# Fitting a minibinder to an Rrf2 family regulator

The target is an Rrf2 family transcriptional regulator from Bacteroidota, possibly just one domain of it. Its binding site is mostly helical, with lysines set among hydrophobic side chains.

Target sequence: MFSKACKYAINAMTYIATLPKERDRVGLKEISKEINSPEAFTAKILQVLVKDHLLTSIKGPNGGFMMRGKSEEIFLGQIVEAIDGDVLFTGCALGLEHCNGHHPCAVHHKFKAIRDHLAGMLMTTSLKEVAFGINNGTNFLRS

Starting minibinder, 64 residues: KLSKEEKKEKKKALLEFFEKEAKKKGGRISPEFDEFIDELLDYYTKDEILDNSSFLVKVFFIPN

Here is the predicted structure of the unmutated complex.
């Protein structure tokens, strides 16, 4: 299950991707309200997304946050990795640091198969795909 | 939500946990974390905050 920080990060990025074409940026307060996350927590999430090159922070009175690239080139797995690191993609279900094919844990092959499918979905689902579903009302993303 | 005494107890436990985690990584937790956690406990339980510990350690980490 995704952490709160991950859910908020995905929701924030999706919100920015769904902005009307005349807007390319949005401030902290608006993001915080939209994703229903405290401003302090939201600020830290956005700072990480900027540090990992998924957002750009623009200073000044008309500043805010904007996507650092096209939404069809940003994938959910990049957001998850930015927030939670690669544990979801490489971790062991039993908590071993790195389980491998030479010394698999008791559920290694079953867990690896599920994890690989989840990672595949995350790395092939673009932010544009998610935003498109929200804008035409066929899909929902919730915090 | 929490009483003042419960919040103080939960905050103390969280601060100890995060300082320990930072020490394992060769650093310490930023002083701004104290006020941040105090605010977060108005919205989330201790367990909910701990579920995000990897992220919070990363954000508030200061190397020695």
């Amino acid at each position: 299950m995704f952490s709160k920080a991950c859910k908020y990060a995905i929701n924030a990025m999706t919100y920015i991707a769904t902005l009307p074409k005349e807007r390319d940026r949005v401030g902290l307060k608006e993001i915080s309200k939209e994703i229903n996350s405290p401003e302090a927590f939201t600020a830290k999430i956005l700072q990480v997304l900027v540090k990992d090159h998924l957002l750009t922070s623009i200073k000044g009175p008309n500043g805010g946050f904007m996507m650092r690239g096209k939404s069809e080139e940003i994938f959910l797995g990049q957001i998850v990795e930015a927030i939670d690191g690669d544990v979801l993609f490489t971790g062991c279900a039993l908590g071993l640091e790195h389980c491998n094919g030479h010394h698999p844990c008791a559920v290694h092959h079953k867990f690896k198969a599920i994890r690989d499918h989840l990672a595949g979905m995350l790395m092939t689902t673009s932010l544009k795909e998610v935003a498109f579903g929200i804008n035409n009302g066929t899909n929902f993303l919730r915090s | 939500k929490l009483s003042k005494e419960e919040k103080k107890e939960k905050k103390k436990a969280l601060l100890e946990f995060f300082e320990k985690e930072a020490k394992k990584k060769g650093g310490r937790i930023s002083p701004e974390f104290d006020e941040f956690i105090d605010e977060l406990l108005d919205y989330y339980t201790k367990d909910e905050i701990l579920d995000n510990s990897s992220f919070l350690v990363k954000v508030f980490f200061i190397p020695n």

Each variant makes one or more swaps in the current lead, the best design so far. All structures and outcomes here come from computational prediction, not measurement.

## Around target Lys44 and Phe41

Problem: Which way does swapping binder valine 59 to tryptophan shift affinity?

Solution: Sharply downward, by prediction. Val59, on the binder's third helix, rests against target Lys44. The variant has no reliable bound structure, so crowding by the much larger ring is only a possible cause.

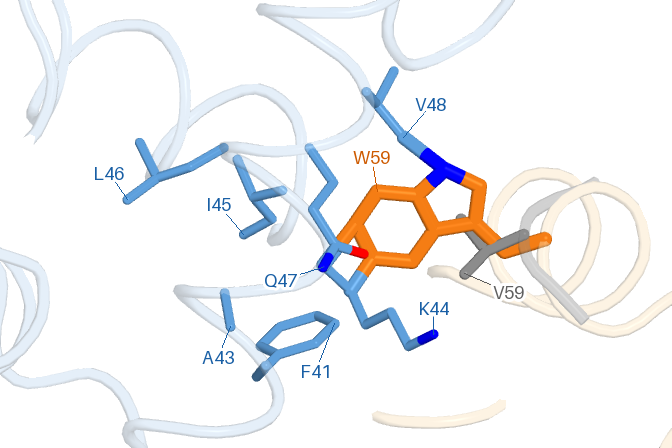
Valine 59 to tryptophan near target Lys44 and Val48, with the old side chain gray, the new one orange and target residues blue. Dashes in these pictures mark polar contacts in a single prediction; some don't hold up in repeat predictions, and the text doesn't count them.

Problem: Does the glutamate 32 to tyrosine variant outperform the current lead?

Solution: No, it is predicted to bind far more weakly. Glu32, on the binder's second helix, forms a salt bridge with target Lys44. A neutral tyrosine cannot supply that charge pairing, which may explain the loss.

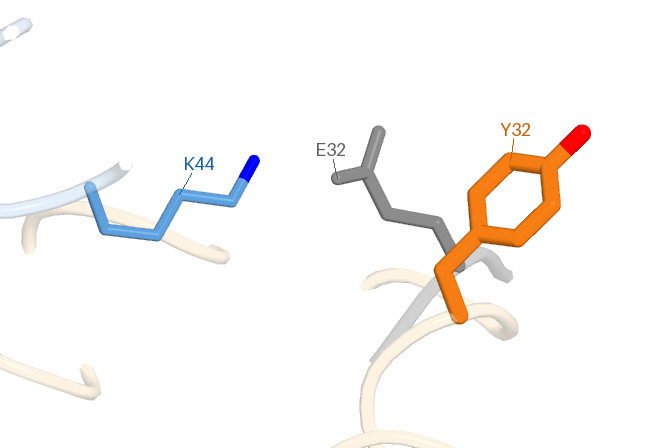
Glutamate 32 to tyrosine beside target Lys44.

Problem: Would the leucine 40 to alanine variant outcompete the current lead?

Solution: No, it is expected to lose badly. Binder Leu40 only grazes target Phe41, so direct contact hardly explains the drop. Perhaps leucine helps hold the second helix in position.

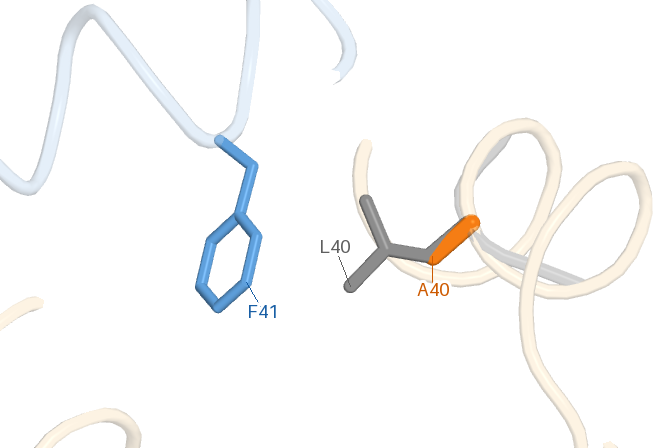
Leucine 40 to alanine near target Phe41, overlaid on the earlier design's pose.

Problem: How does affinity respond to swapping glutamate 32 to glutamine and glutamate 48 to aspartate together?

Solution: Predicted affinity drops. These binder glutamates form salt bridges with target Lys44 and Lys4, respectively. Glutamine removes one charge and aspartate shortens the reach of the other, so either could be responsible.

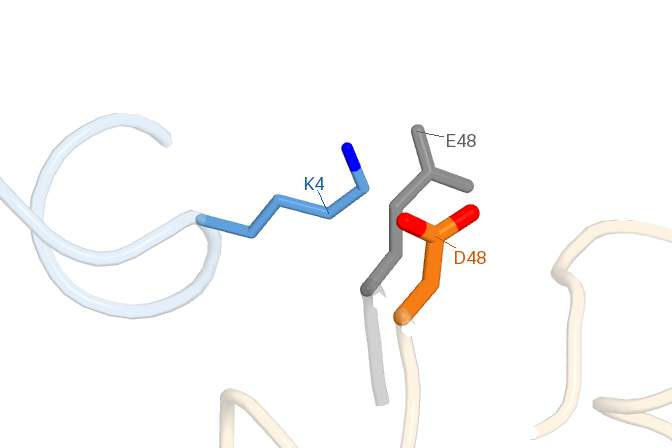
Glutamate 48 to aspartate beside target Lys4.

## The flanks at target Ala82 and Pro38

Problem: Does swapping lysine 58 to phenylalanine improve on the current lead?

Solution: No, modelled binding is much weaker. Binder Lys58, on the third helix, donates a hydrogen bond to the backbone of target Ala82. Phenylalanine's side chain has no donor to replace it.

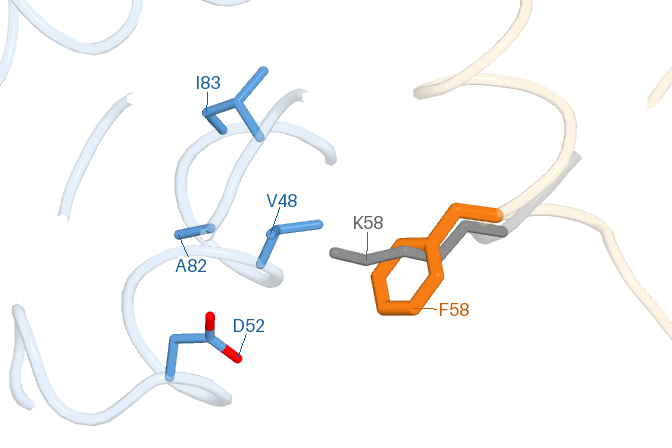
Lysine 58 to phenylalanine near target Ala82 and Ile83.

Problem: Would a variant combining glutamate 39 to valine with leucine 56 to tyrosine win the competition for the target?

Solution: No, it is predicted to fall far behind. Binder Glu39 just brushes target Ala40, as binder Leu56 does target Phe41. Such light contacts explain little, though valine suits helices poorly and tyrosine needs extra room.

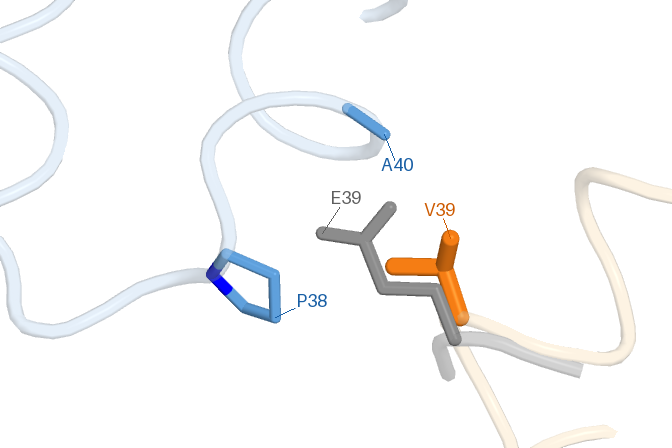
Glutamate 39 to valine near target Pro38 and Ala40.

Problem: In which direction does tyrosine 43 to histidine move affinity?

Solution: Downward, according to the prediction. Either ring, on the binder's second helix, lies against target Pro38, and in the variant binder Leu40 and Leu56 also settle onto target Phe41. The contacts do not account for the decline.

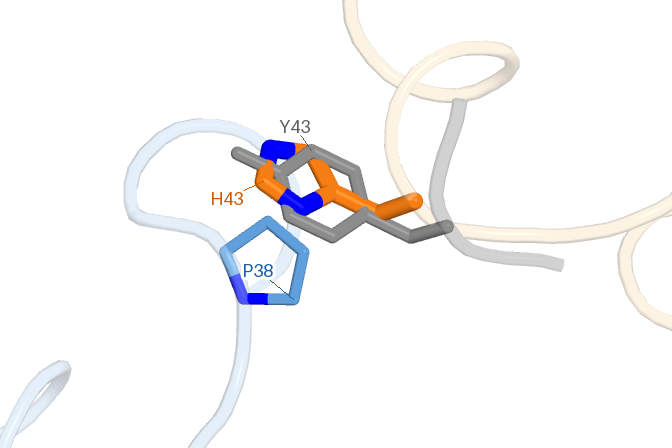
Tyrosine 43 to histidine beside target Pro38.

Problem: Is the lysine 58 to isoleucine variant a stronger binder than the current lead?

Solution: No, it is computed to be far weaker. Like phenylalanine, isoleucine cannot make the side-chain hydrogen bond to target Ala82. Together, these results suggest that the position needs a long, polar side chain.

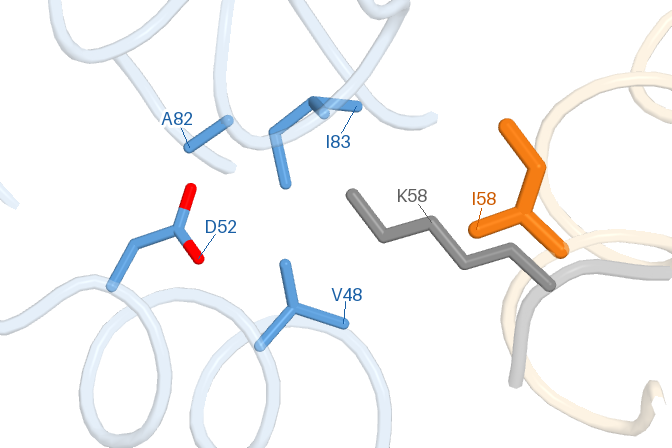
Lysine 58 to isoleucine near target Val48, Ala82 and Ile83.

## Target Lys4 and the hydrophobic center

Problem: Would swapping asparagine 52 to lysine give the binder a competitive edge?

Solution: No, a large loss is predicted. Binder Asn52, on the third helix, hydrogen bonds to the backbone of target Lys4 and Ala5. Lysine's side chain cannot accept hydrogen bonds, and its charge may be unwelcome beside target Lys4.

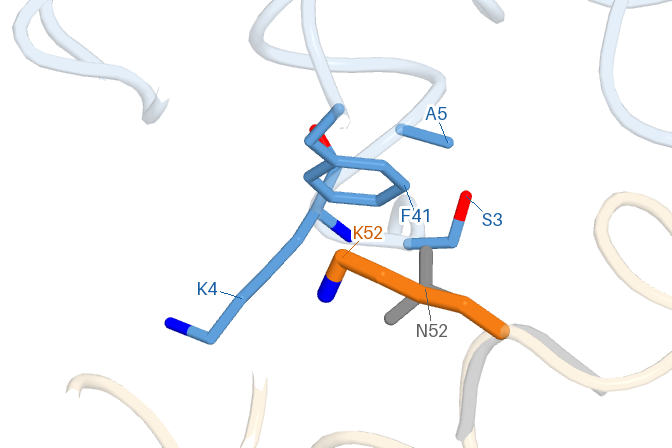
Asparagine 52 to lysine near target Lys4 and Ala5, overlaid on the earlier design's pose.

Problem: What does phenylalanine 36 to tyrosine do to affinity?

Solution: Predicted affinity falls steeply. Binder Phe36 reaches from the second helix to target Ala40 and Phe41. Tyrosine adds only a hydroxyl, which suggests that this spot lacks the room or a polar partner for it.

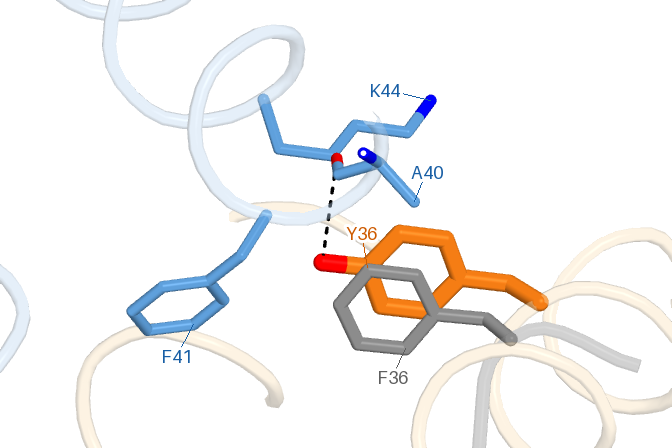
Phenylalanine 36 to tyrosine near target Ala40, Phe41 and Lys44.

Problem: Does the tyrosine 44 to isoleucine variant outperform the current lead?

Solution: No, it is expected to underperform severely. From a loop, binder Tyr44 nestles among target Lys4, Tyr8, Pro38 and Phe41, and hydrogen bonds to that Tyr8. A short, branched isoleucine probably cannot cover the same surface.

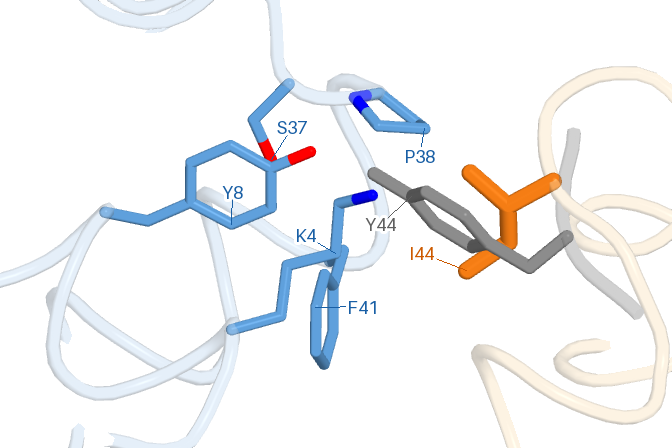
Tyrosine 44 to isoleucine among target Lys4, Tyr8, Pro38 and Phe41.

Problem: Would the phenylalanine 55 to leucine variant outcompete the current lead?

Solution: No, it is predicted to lose by a wide margin. Binder Phe55, on the third helix, contacts target Ala5, Phe41, Lys44, Ile45, Val48 and Ile83. Leucine is also hydrophobic, but may leave this broad pocket underfilled.

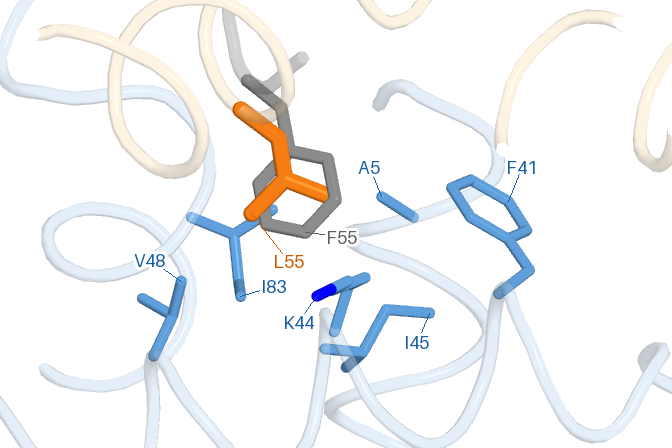
Phenylalanine 55 to leucine among target Ala5, Phe41, Ile45 and Ile83.

Problem: Where does affinity go with glutamate 48 to alanine plus valine 59 to glutamate?

Solution: Far down, as modelled. Alanine gives up the salt bridge to target Lys4, while glutamate replaces a nonpolar contact with target Lys44. The variant cannot be placed reliably on the target, and the two effects cannot be separated.

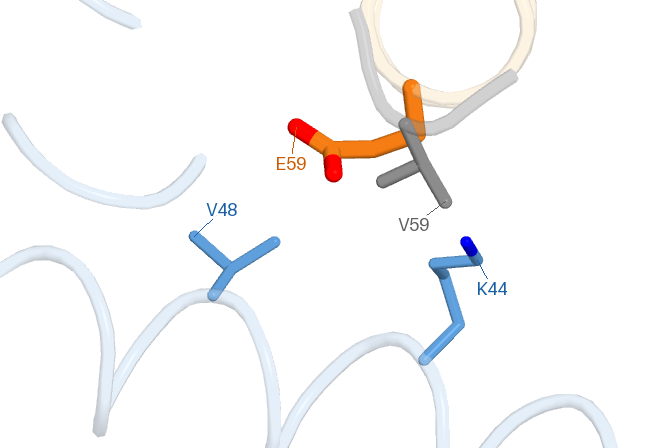
Valine 59 to glutamate near target Lys44 and Val48.

Problem: Does swapping tyrosine 44 to phenylalanine improve on the current lead?

Solution: Yes, predicted binding improves, and this variant replaces the starting design as the current lead. The hydrogen bond to target Tyr8 disappears, but the ring keeps its contacts with target Lys4, Tyr8, Pro38 and Phe41. Binder Leu40 also gains a steady contact with target Phe41. Read alongside the isoleucine result, this suggests that the ring is what matters, and that the hydroxyl's bond may not repay the cost of pulling it away from water.

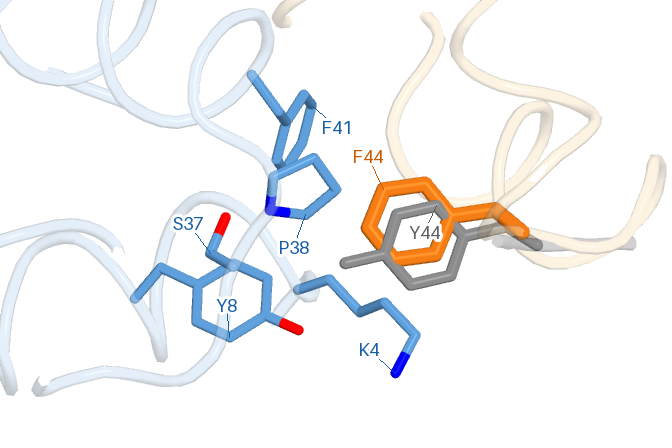
Tyrosine 44 to phenylalanine among target Lys4, Tyr8, Pro38 and Phe41.

## Along the binder's second and third helices

Problem: Would a variant pairing tyrosine 43 to histidine with serine 54 to arginine beat the current lead?

Solution: Yes, it is expected to bind better, and both swaps join Phe44 in the current lead. Binder His43 keeps the contact with target Pro38. On the third helix, Ser54 has no lasting partner, whereas the longer Arg54 reaches target Val87. Arginine is the likelier contributor, since histidine alone hurts the starting design, but neither swap is isolated in this background.

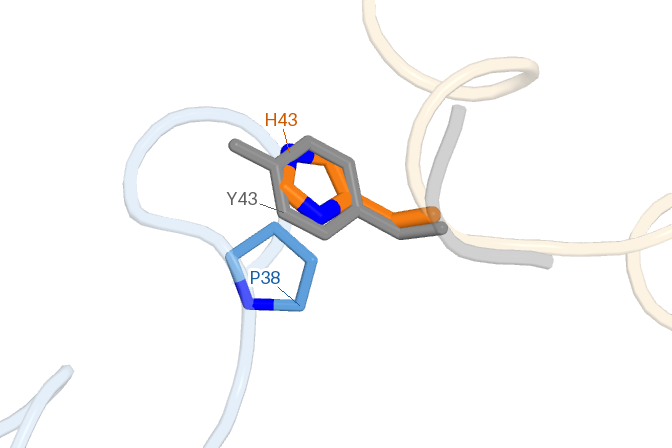
Tyrosine 43 to histidine next to target Pro38.

Problem: Which way does asparagine 52 to glutamate shift affinity?

Solution: Upward, by prediction, so the swap is carried forward. Binder Glu52 preserves the hydrogen bonds to the backbone of target Lys4 and Ala5, still touches target Lys4 and Phe41, and adds target Ser3. Elsewhere, binder Arg54 gains a hydrogen bond to the backbone of target Asp84, and binder Leu56 meets target Phe41. Exposed backbone NH groups at the start of a helix tend to welcome negative charge, which could explain why glutamate suits this spot and lysine does not.

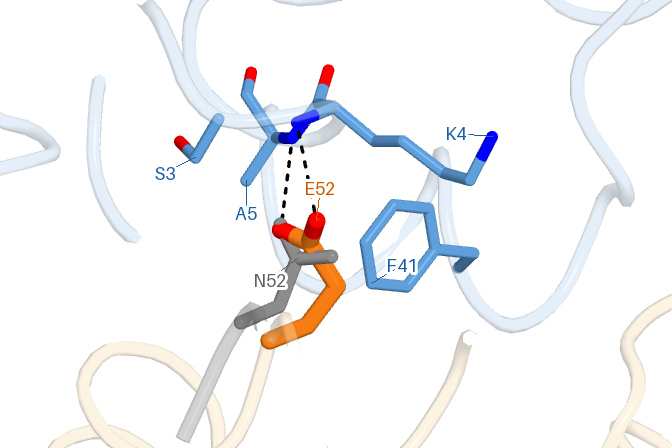
Asparagine 52 to glutamate near target Ser3, Lys4, Ala5 and Phe41.

Problem: Does combining glutamate 48 to tyrosine with phenylalanine 55 to arginine outperform the current lead?

Solution: No, computed binding is far weaker, and neither swap is kept. Tyrosine cannot form the salt bridge with target Lys4, and arginine puts a charge where binder Phe55 fills a hydrophobic pocket. Either change could be costly.

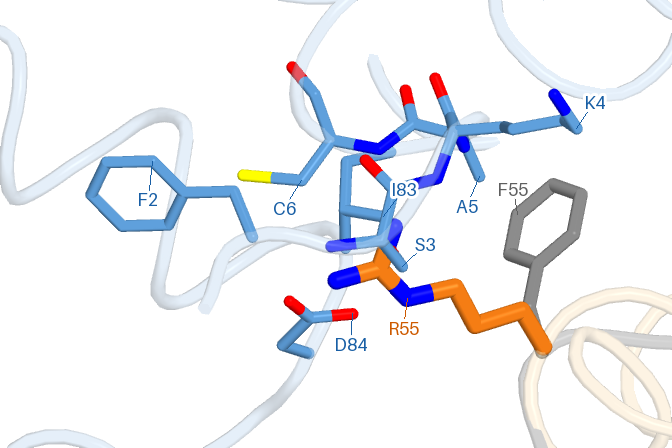
Phenylalanine 55 to arginine near target Ala5, Ile83 and Asp84, overlaid on the earlier design's pose.

## The interface as a whole

The best design carries tyrosine 43 to histidine, tyrosine 44 to phenylalanine, asparagine 52 to glutamate and serine 54 to arginine. It is predicted to bind far better than the starting design, with a confidently modelled interface.

Final sequence: KLSKEEKKEKKKALLEFFEKEAKKKGGRISPEFDEFIDELLDHFTKDEILDESRFLVKVFFIPN

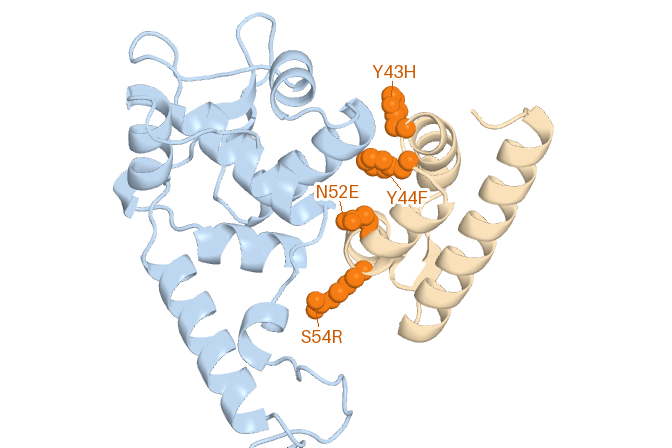
The final complex, with the target pale blue, the binder pale orange and side chains that differ from the start as orange spheres.

The predictions favor a hydrophobic center built around target Phe41, with phenylalanines at binder positions 36, 44 and 55, supported by binder Leu40 and Val59. Around it, they favor well-placed polar side chains: binder Glu32 and Glu48 paired with target Lys44 and Lys4, a glutamate at 52 facing the backbone of target Lys4 and Ala5, and a lysine at 58 reaching the backbone of target Ala82. Binder Arg54 appears to extend the interface toward target Asp84 and Val87, though its benefit is seen only together with His43.

The changes to avoid in the binder, by the same predictions, are shrinking positions 40, 44 or 55, putting a hydroxyl on the rings at 36 or 44, and placing a bulky ring at 59. They also argue against a positive charge at 52, a hydrophobic residue at 58, and giving up the glutamates that face the target's lysines.